The target is the phosphatase NudJ from Gammaproteobacteria.

Target sequence: MTFCPHNTVAVVVEQPAELKTPGDITQRFLIVEEISDGRQVFNQPAGHLEKGETLLQAALRETLEETAWQISLTGCLGQYQYTSPDNGECYLRTCFVGRALSHDPALKLDADIVQTHWLSQQELQQRQAELRSPLVMQVINDYLQGRVYPLNSVQHID

Starting nanobody, numbered sequentially along the chain: QVQLVESGGGLVQAGGSLRLSCAASGSIFNAFGMGWYRQAPGKQRELVATIMRTGRINYADSVKGRFTISRDNAKNTVYLQMNSLKPEDTAVYYCRHLVLGEYGTEDYWGQGTQVTVSS

Modelled complex:
Amino acid sequence: MTFCPHNTVAVVVEQPAELKTPGDITQRFLIVEEISDGRQVFNQPAGHLEKGETLLQAALRETLEETAWQISLTGCLGQYQYTSPDNGECYLRTCFVGRALSHDPALKLDADIVQTHWLSQQELQQRQAELRSPLVMQVINDYLQGRVYPLNSVQHID
Amino acid sequence: QVQLVESGGGLVQAGGSLRLSCAASGSIFNAFGMGWYRQAPGKQRELVATIMRTGRINYADSVKGRFTISRDNAKNTVYLQMNSLKPEDTAVYYCRHLVLGEYGTEDYWGQGTQVTVSS
């Protein structure tokens, strides 16, 4: 039968200075706490590409739907391929970097979203067992190492 | 350029009804969400209702059961049916469109329409 990987996007959004306590230099990232198969897990804003949208638009949409944050995309971390050992499902995830523009608390989040957080690399490491997948930490590590490509490394051809 | 035009405001007696509409002109690439906000004199602008492209709706508690938001995706138009109006509903009502642009979200606001509810 036909192999069909999950075509997904995710976004790394670093906490803007305006939301930090004065003097706090800790880098923190937008993280979604969600219900998956009856347990709470932590992930970047992420989800499947839908028919009729570009990968960039999917990234914007998922961030709005899961966190109510308006963002602009500024870069790309690349594609990550991950096969779940639990069920053998393959995920092909295109990860972007976004800049937080404004939060819209009036937007109603998906039912599976418990809340959103701004978490540091260390705080995520302390929650390793609760991360949705190994991609969550890998993407943050790559971002912190400066592995960011120009946004036009992902192109939409009409 | 996107321009949002509200209509349907006016003066109405308490207990009455009004229907607001907001139409977008120009090109819209992807209207993800639409909504209504209001601002009474001397107060901050507050949410009234939002409706997402998916059909997901949110209402402020003060209007639940009295107001109904709807959208016509083919016309990029959002409506607000306001029933059982009260003097505290008096405000300028602003239409909002939230758009998925090519590289970022874009936020568009109308100029506002006055709703005045007399006792």

All structures and effects on binding described here come from computation rather than experiment.

The first step is R96K/L98I/L100E, in the binder's CDR3. R96 hydrogen-bonds to target Q70 and forms a salt bridge with target D104, while L98 rests on target L107 and L100 on target L60 and R61. The combination is predicted to be strongly deleterious, so the starting design remains the parent. The variant cannot be placed reliably, though a charge against hydrophobic target L60 is one plausible cost.

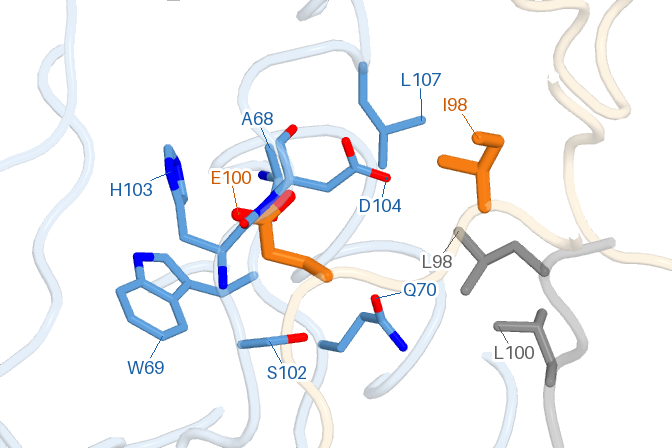
L100E and L98I are overlaid on the parent's pose near target Q70, D104 and L107, with old side chains gray, new ones orange and target residues blue. The close-ups each come from a single predicted structure, whose polar contacts are dashed; the text counts only contacts that most of the models share.

In N58S/Y103E/E106Y, CDR2's N58 starts out hydrogen-bonded to the backbone of target A106. In CDR3, Y103 lies against target L56 and L151 and pairs backbones with target L73, while E106 grazes target Q70. These swaps are predicted to be highly deleterious, leaving the binding mode uncertain. Glutamate may be a poor substitute for a ring beside leucines.

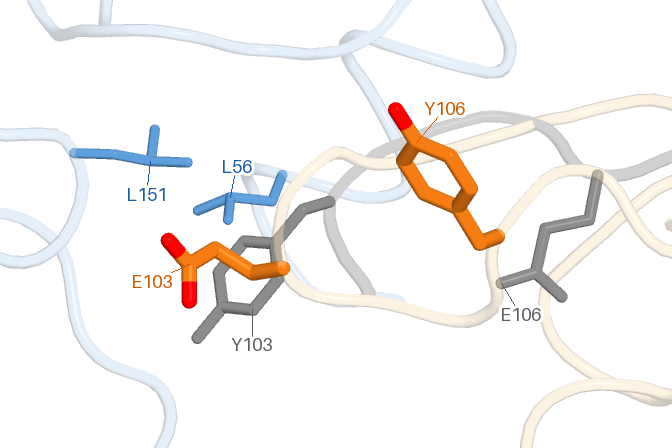
Y103E and E106Y are shown with target L56 and L151.

Y103W/G104L enlarges that ring and replaces CDR3's G104, which only brushes target L60, I71 and S72. The pair is predicted to be severely deleterious. No dependable pose emerges, but the combined bulk could disturb the neighboring backbone pairing.

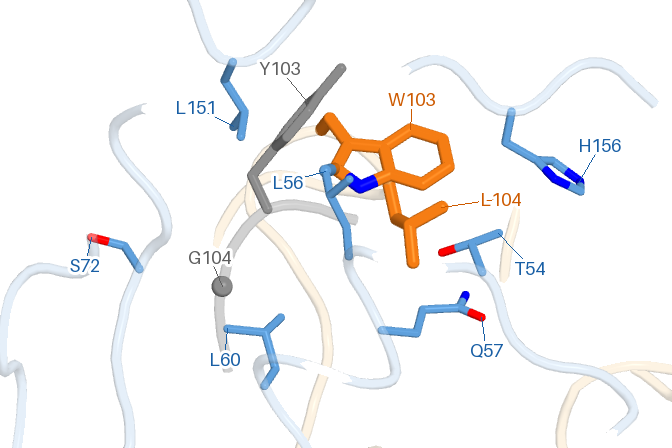
Y103W and G104L appear with target L56, L60, S72 and L151.

F32P/I57L/G104F changes the same glycine, along with CDR1's F32, which sits on target R61, L64 and E65, and CDR2's I57, which has no lasting contact. A strongly deleterious effect is predicted, with no clear docking. Losing the F32 ring may uncover part of the target helix, although the swaps cannot be separated.

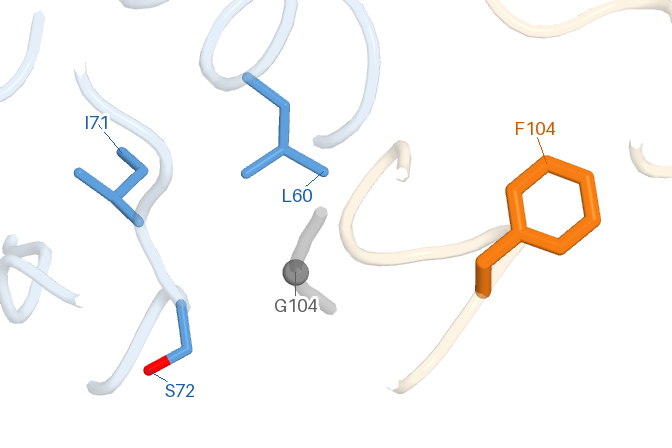
G104F is overlaid on the parent's pose beside target L60, I71 and S72.

Next comes R53K/L98A/G104Y. CDR2's R53 lies near the like charge of target R61, L98 contacts target L107, and G104 skims target L60, I71 and S72. This step is predicted to be highly deleterious, and its contacts are unresolved. Lysine retains any repulsion, while alanine probably gives up useful hydrophobic packing.

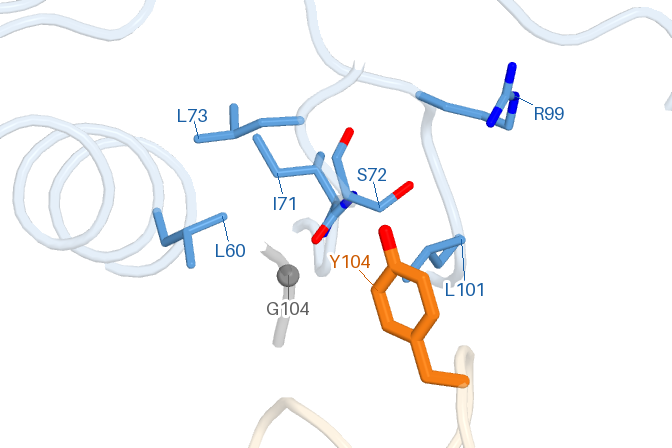
G104Y is set on the parent's pose near target L60, I71, S72 and L73.

G104V alone puts a branched side chain where glycine lightly meets target L60, I71 and S72. It is predicted to be strongly deleterious. Without a trustworthy pose, the most that can be inferred is that valine suits this parent's loop conformation poorly.

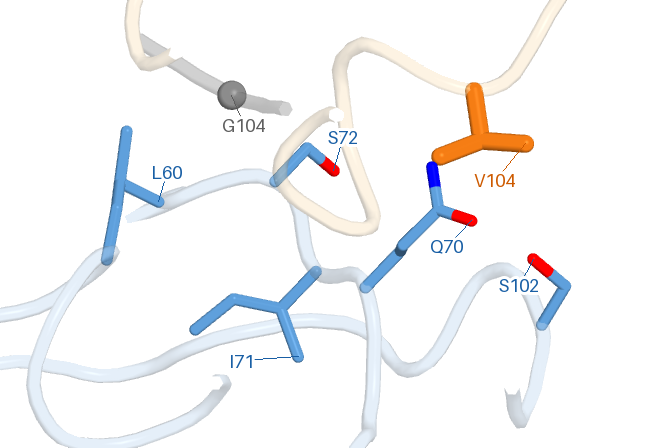
G104V is overlaid on the parent's pose with target L60, Q70, I71 and S72.

R53K/T54S alters CDR2 where R53 approaches target R61 and T54 grazes target E65. The prediction is again severely deleterious, with no settled placement. The parent's contacts do not explain such a cost for conservative swaps.

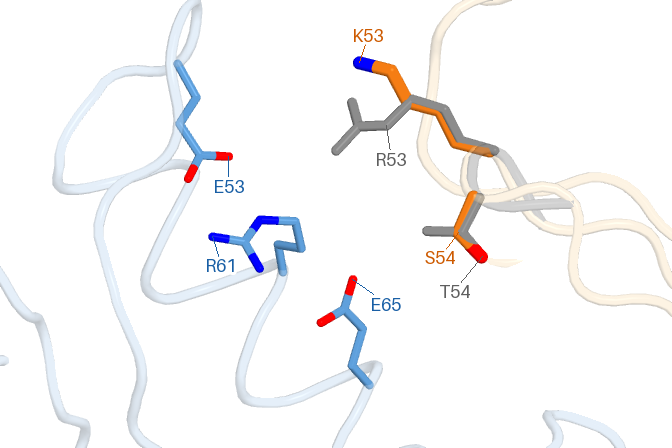
R53K and T54S are set on the parent's pose near target E53, R61 and E65.

G101K/D107Y acts on CDR3, where G101 brushes target Q57 and L60 and D107 just reaches target Q70. Together they are predicted to be highly deleterious. The new contacts are unknown, but trading a small acid for a ring may be unfavorable beside the polar glutamine.

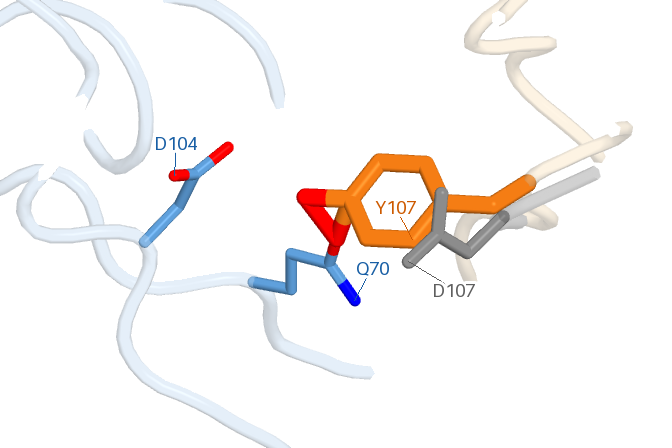
D107Y is shown with target Q70 and D104.

L98M/D107Y combines that tyrosine swap near target Q70 with a change to the leucine lying on target L107. It too is predicted to be strongly deleterious, and docking is uncertain. Suspicion falls on the shared D107Y, though neither step isolates it.

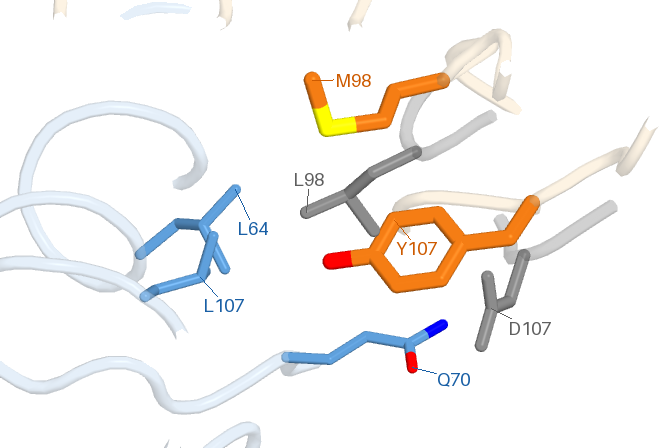
L98M and D107Y appear with target L64, Q70 and L107.

N58G/Y103R/G104P removes the side chain bonded to target A106, the ring against target L56 and L151, and the glycine near target S72. A severely deleterious result is predicted, without a reliable complex. Proline could distort the backbone next to its pairing with the target strand, and arginine is an unlikely partner for leucines.

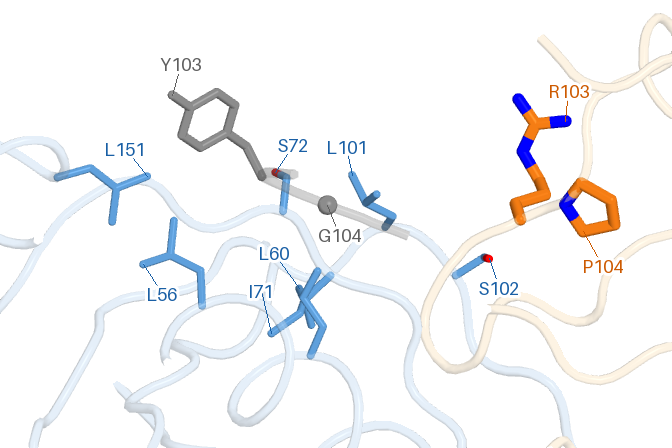
Y103R and G104P are overlaid on the parent's pose near target L56, I71, S72 and L151.

N30S shortens a CDR1 residue that makes glancing contact with target Q57. The swap is predicted to be deleterious, though less so than the preceding steps. The pose becomes uncertain, and so faint a contact offers little explanation.

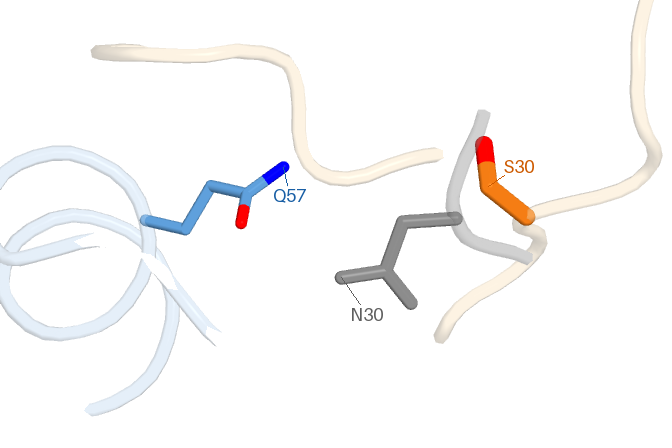
N30S is set on the parent's pose beside target Q57.

R96N/G104M, still made on the starting design, replaces the arginine engaging target Q70 and D104 and the glycine beside target I71 and S72. It is predicted to be highly deleterious. No firm placement results, but neutral asparagine cannot keep the salt bridge, which likely contributes.

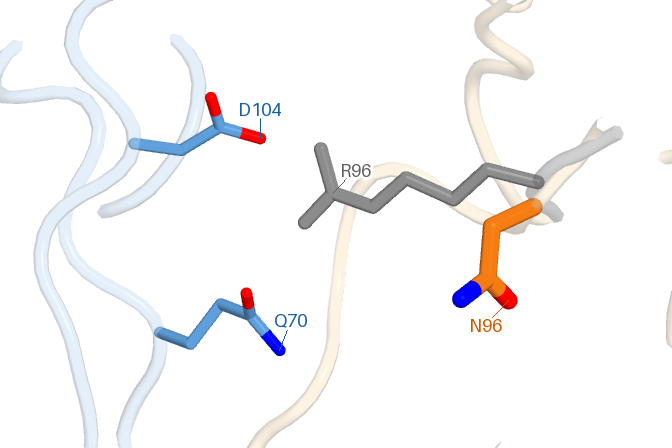
R96N is overlaid on the parent's pose with target Q70 and D104.

N58D/D107E puts a charge on the residue bonded to target A106's backbone and lengthens the acid grazing target Q70. This pair is predicted to be beneficial, and the variant becomes the parent. D58 now lies against target K108, E107 still only brushes target Q70, and binder R96 loses its hydrogen bond to that glutamine. An acid beside the lysine plausibly helps, although no salt bridge is modelled and neither swap is tested alone.

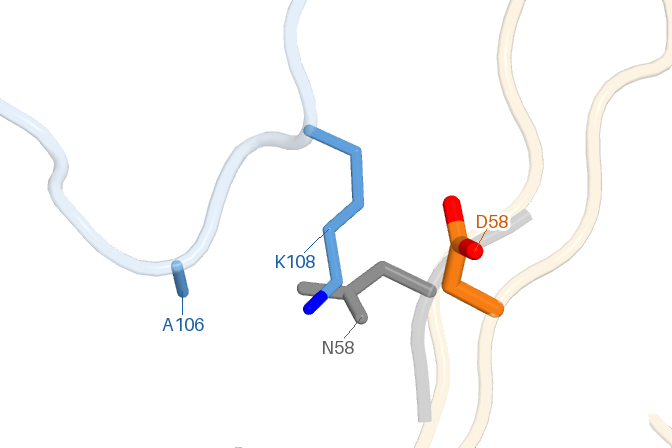
N58D is shown with target A106 and K108.

A31I enlarges a CDR1 residue with no consistent target contact. The effect is predicted to be beneficial, and the swap is carried forward. I31 also forms no stable contact, but binder T105 in CDR3 gains packing against target L64. An indirect effect on loop arrangement is possible.

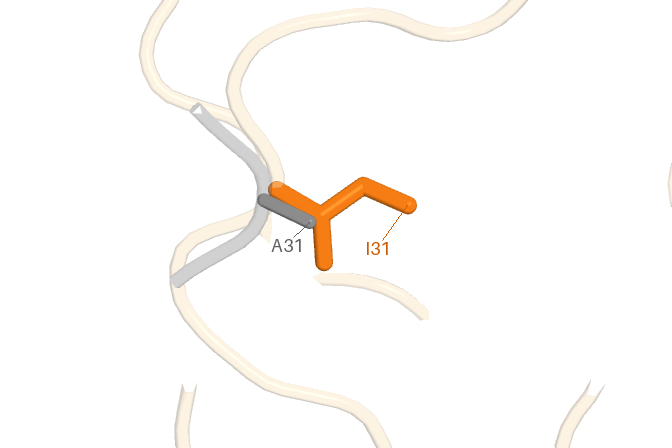
A31I is shown with no target residue close enough to draw.

M52R/G101R/G104V changes residues that touch only lightly in this parent: CDR2's M52 at target L107, G101 at target Q57 and L60, and G104 at target L60, I71 and S72. The step is predicted to be beneficial and supplies the new parent. R52 hydrogen-bonds to the backbone of target K108 and forms a salt bridge with target D110. V104 settles against target S72, while R101 remains peripheral. Elsewhere, binder Y37 gains packing with target D104 and binder L98 with target L64, as binder Y103 loses its packing with target L56.

Arginine's reach and charge seem well matched to the target's acidic loop, but the credit cannot be divided. G104V was strongly deleterious alone in the starting design, so its predicted effect appears to depend on the surrounding sequence.

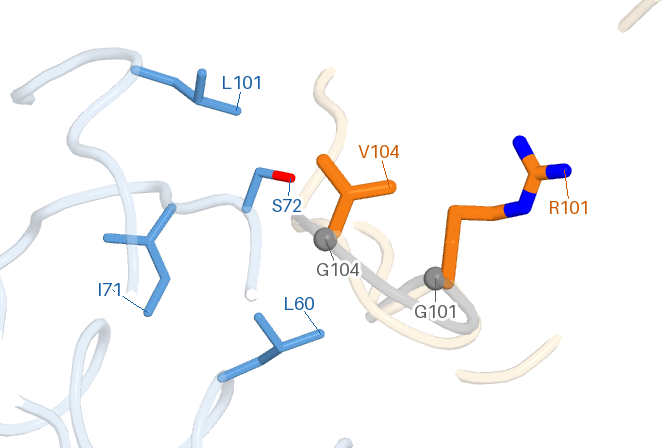
G104V and G101R appear with target L60, I71, S72 and L101.

In T105D/E107D, the outgoing T105 contacts target L64 and Q70 and pairs backbones with target I71, while E107 by now leans on target Q70 and hydrogen-bonds to it. The swaps are predicted to be strongly deleterious, and the parent stands. The variant has no well-defined pose. Aspartate at 105 would bring charge against a leucine, and the shorter acid at 107 may no longer reach its partner.

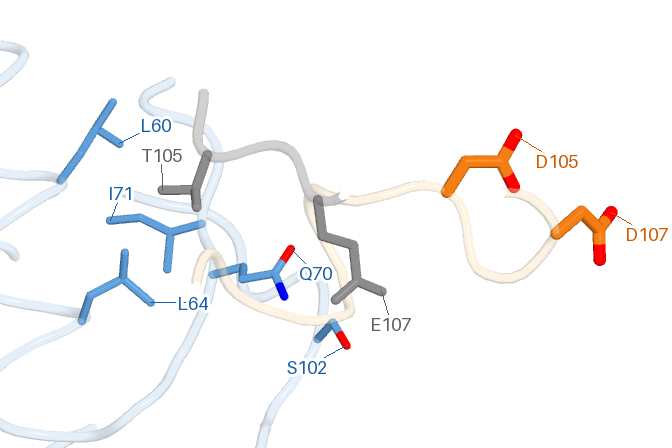
T105D and E107D are overlaid on the parent's pose near target L64, Q70 and I71.

The best design carries A31I/M52R/N58D/G101R/G104V/D107E, a set predicted to be strongly beneficial relative to the start, with a confidently modelled interface.

Final sequence: QVQLVESGGGLVQAGGSLRLSCAASGSIFNIFGMGWYRQAPGKQRELVATIRRTGRIDYADSVKGRFTISRDNAKNTVYLQMNSLKPEDTAVYYCRHLVLREYVTEEYWGQGTQVTVSS

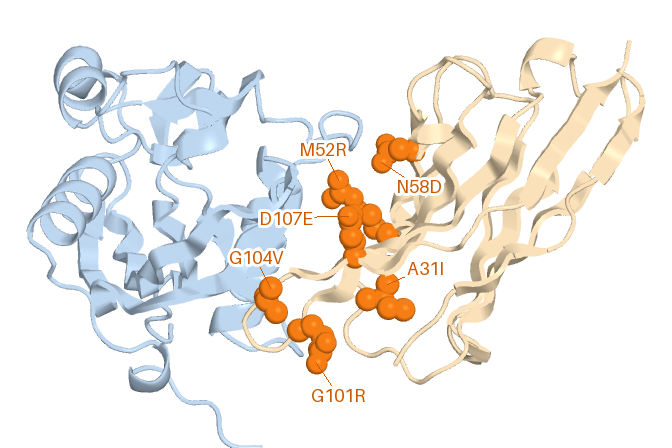
The whole final complex shows the target in pale blue and the binder in pale orange, with side chains that differ from the start as orange spheres.

The predictions favor a binder that covers the target helix around L60, R61 and L64 with hydrophobic side chains, here F32, L98 and L100. They also favor CDR3 backbone pairing with target I71 and L73, through an uncharged T105 and an aromatic Y103 that also meets target L151. Around this core, polar groups are matched: binder R96 and framework Y37 with target D104, binder R52 and R56 with target D110, binder D58 with target K108, and binder E107 with target Q70. Framework L47 covers target A106, and isoleucine is preferred to alanine at binder position 31 despite lacking a steady contact.

The predictions disfavor variants that put charge at binder positions 100, 103 or 105, remove F32 or R96, or place tyrosine at 107, although all of that evidence comes from combined swaps. Lightly touching positions also call for care, as N30S shows. At binder position 104, larger residues and proline appear only in deleterious steps, and valine is accommodated only alongside other changes.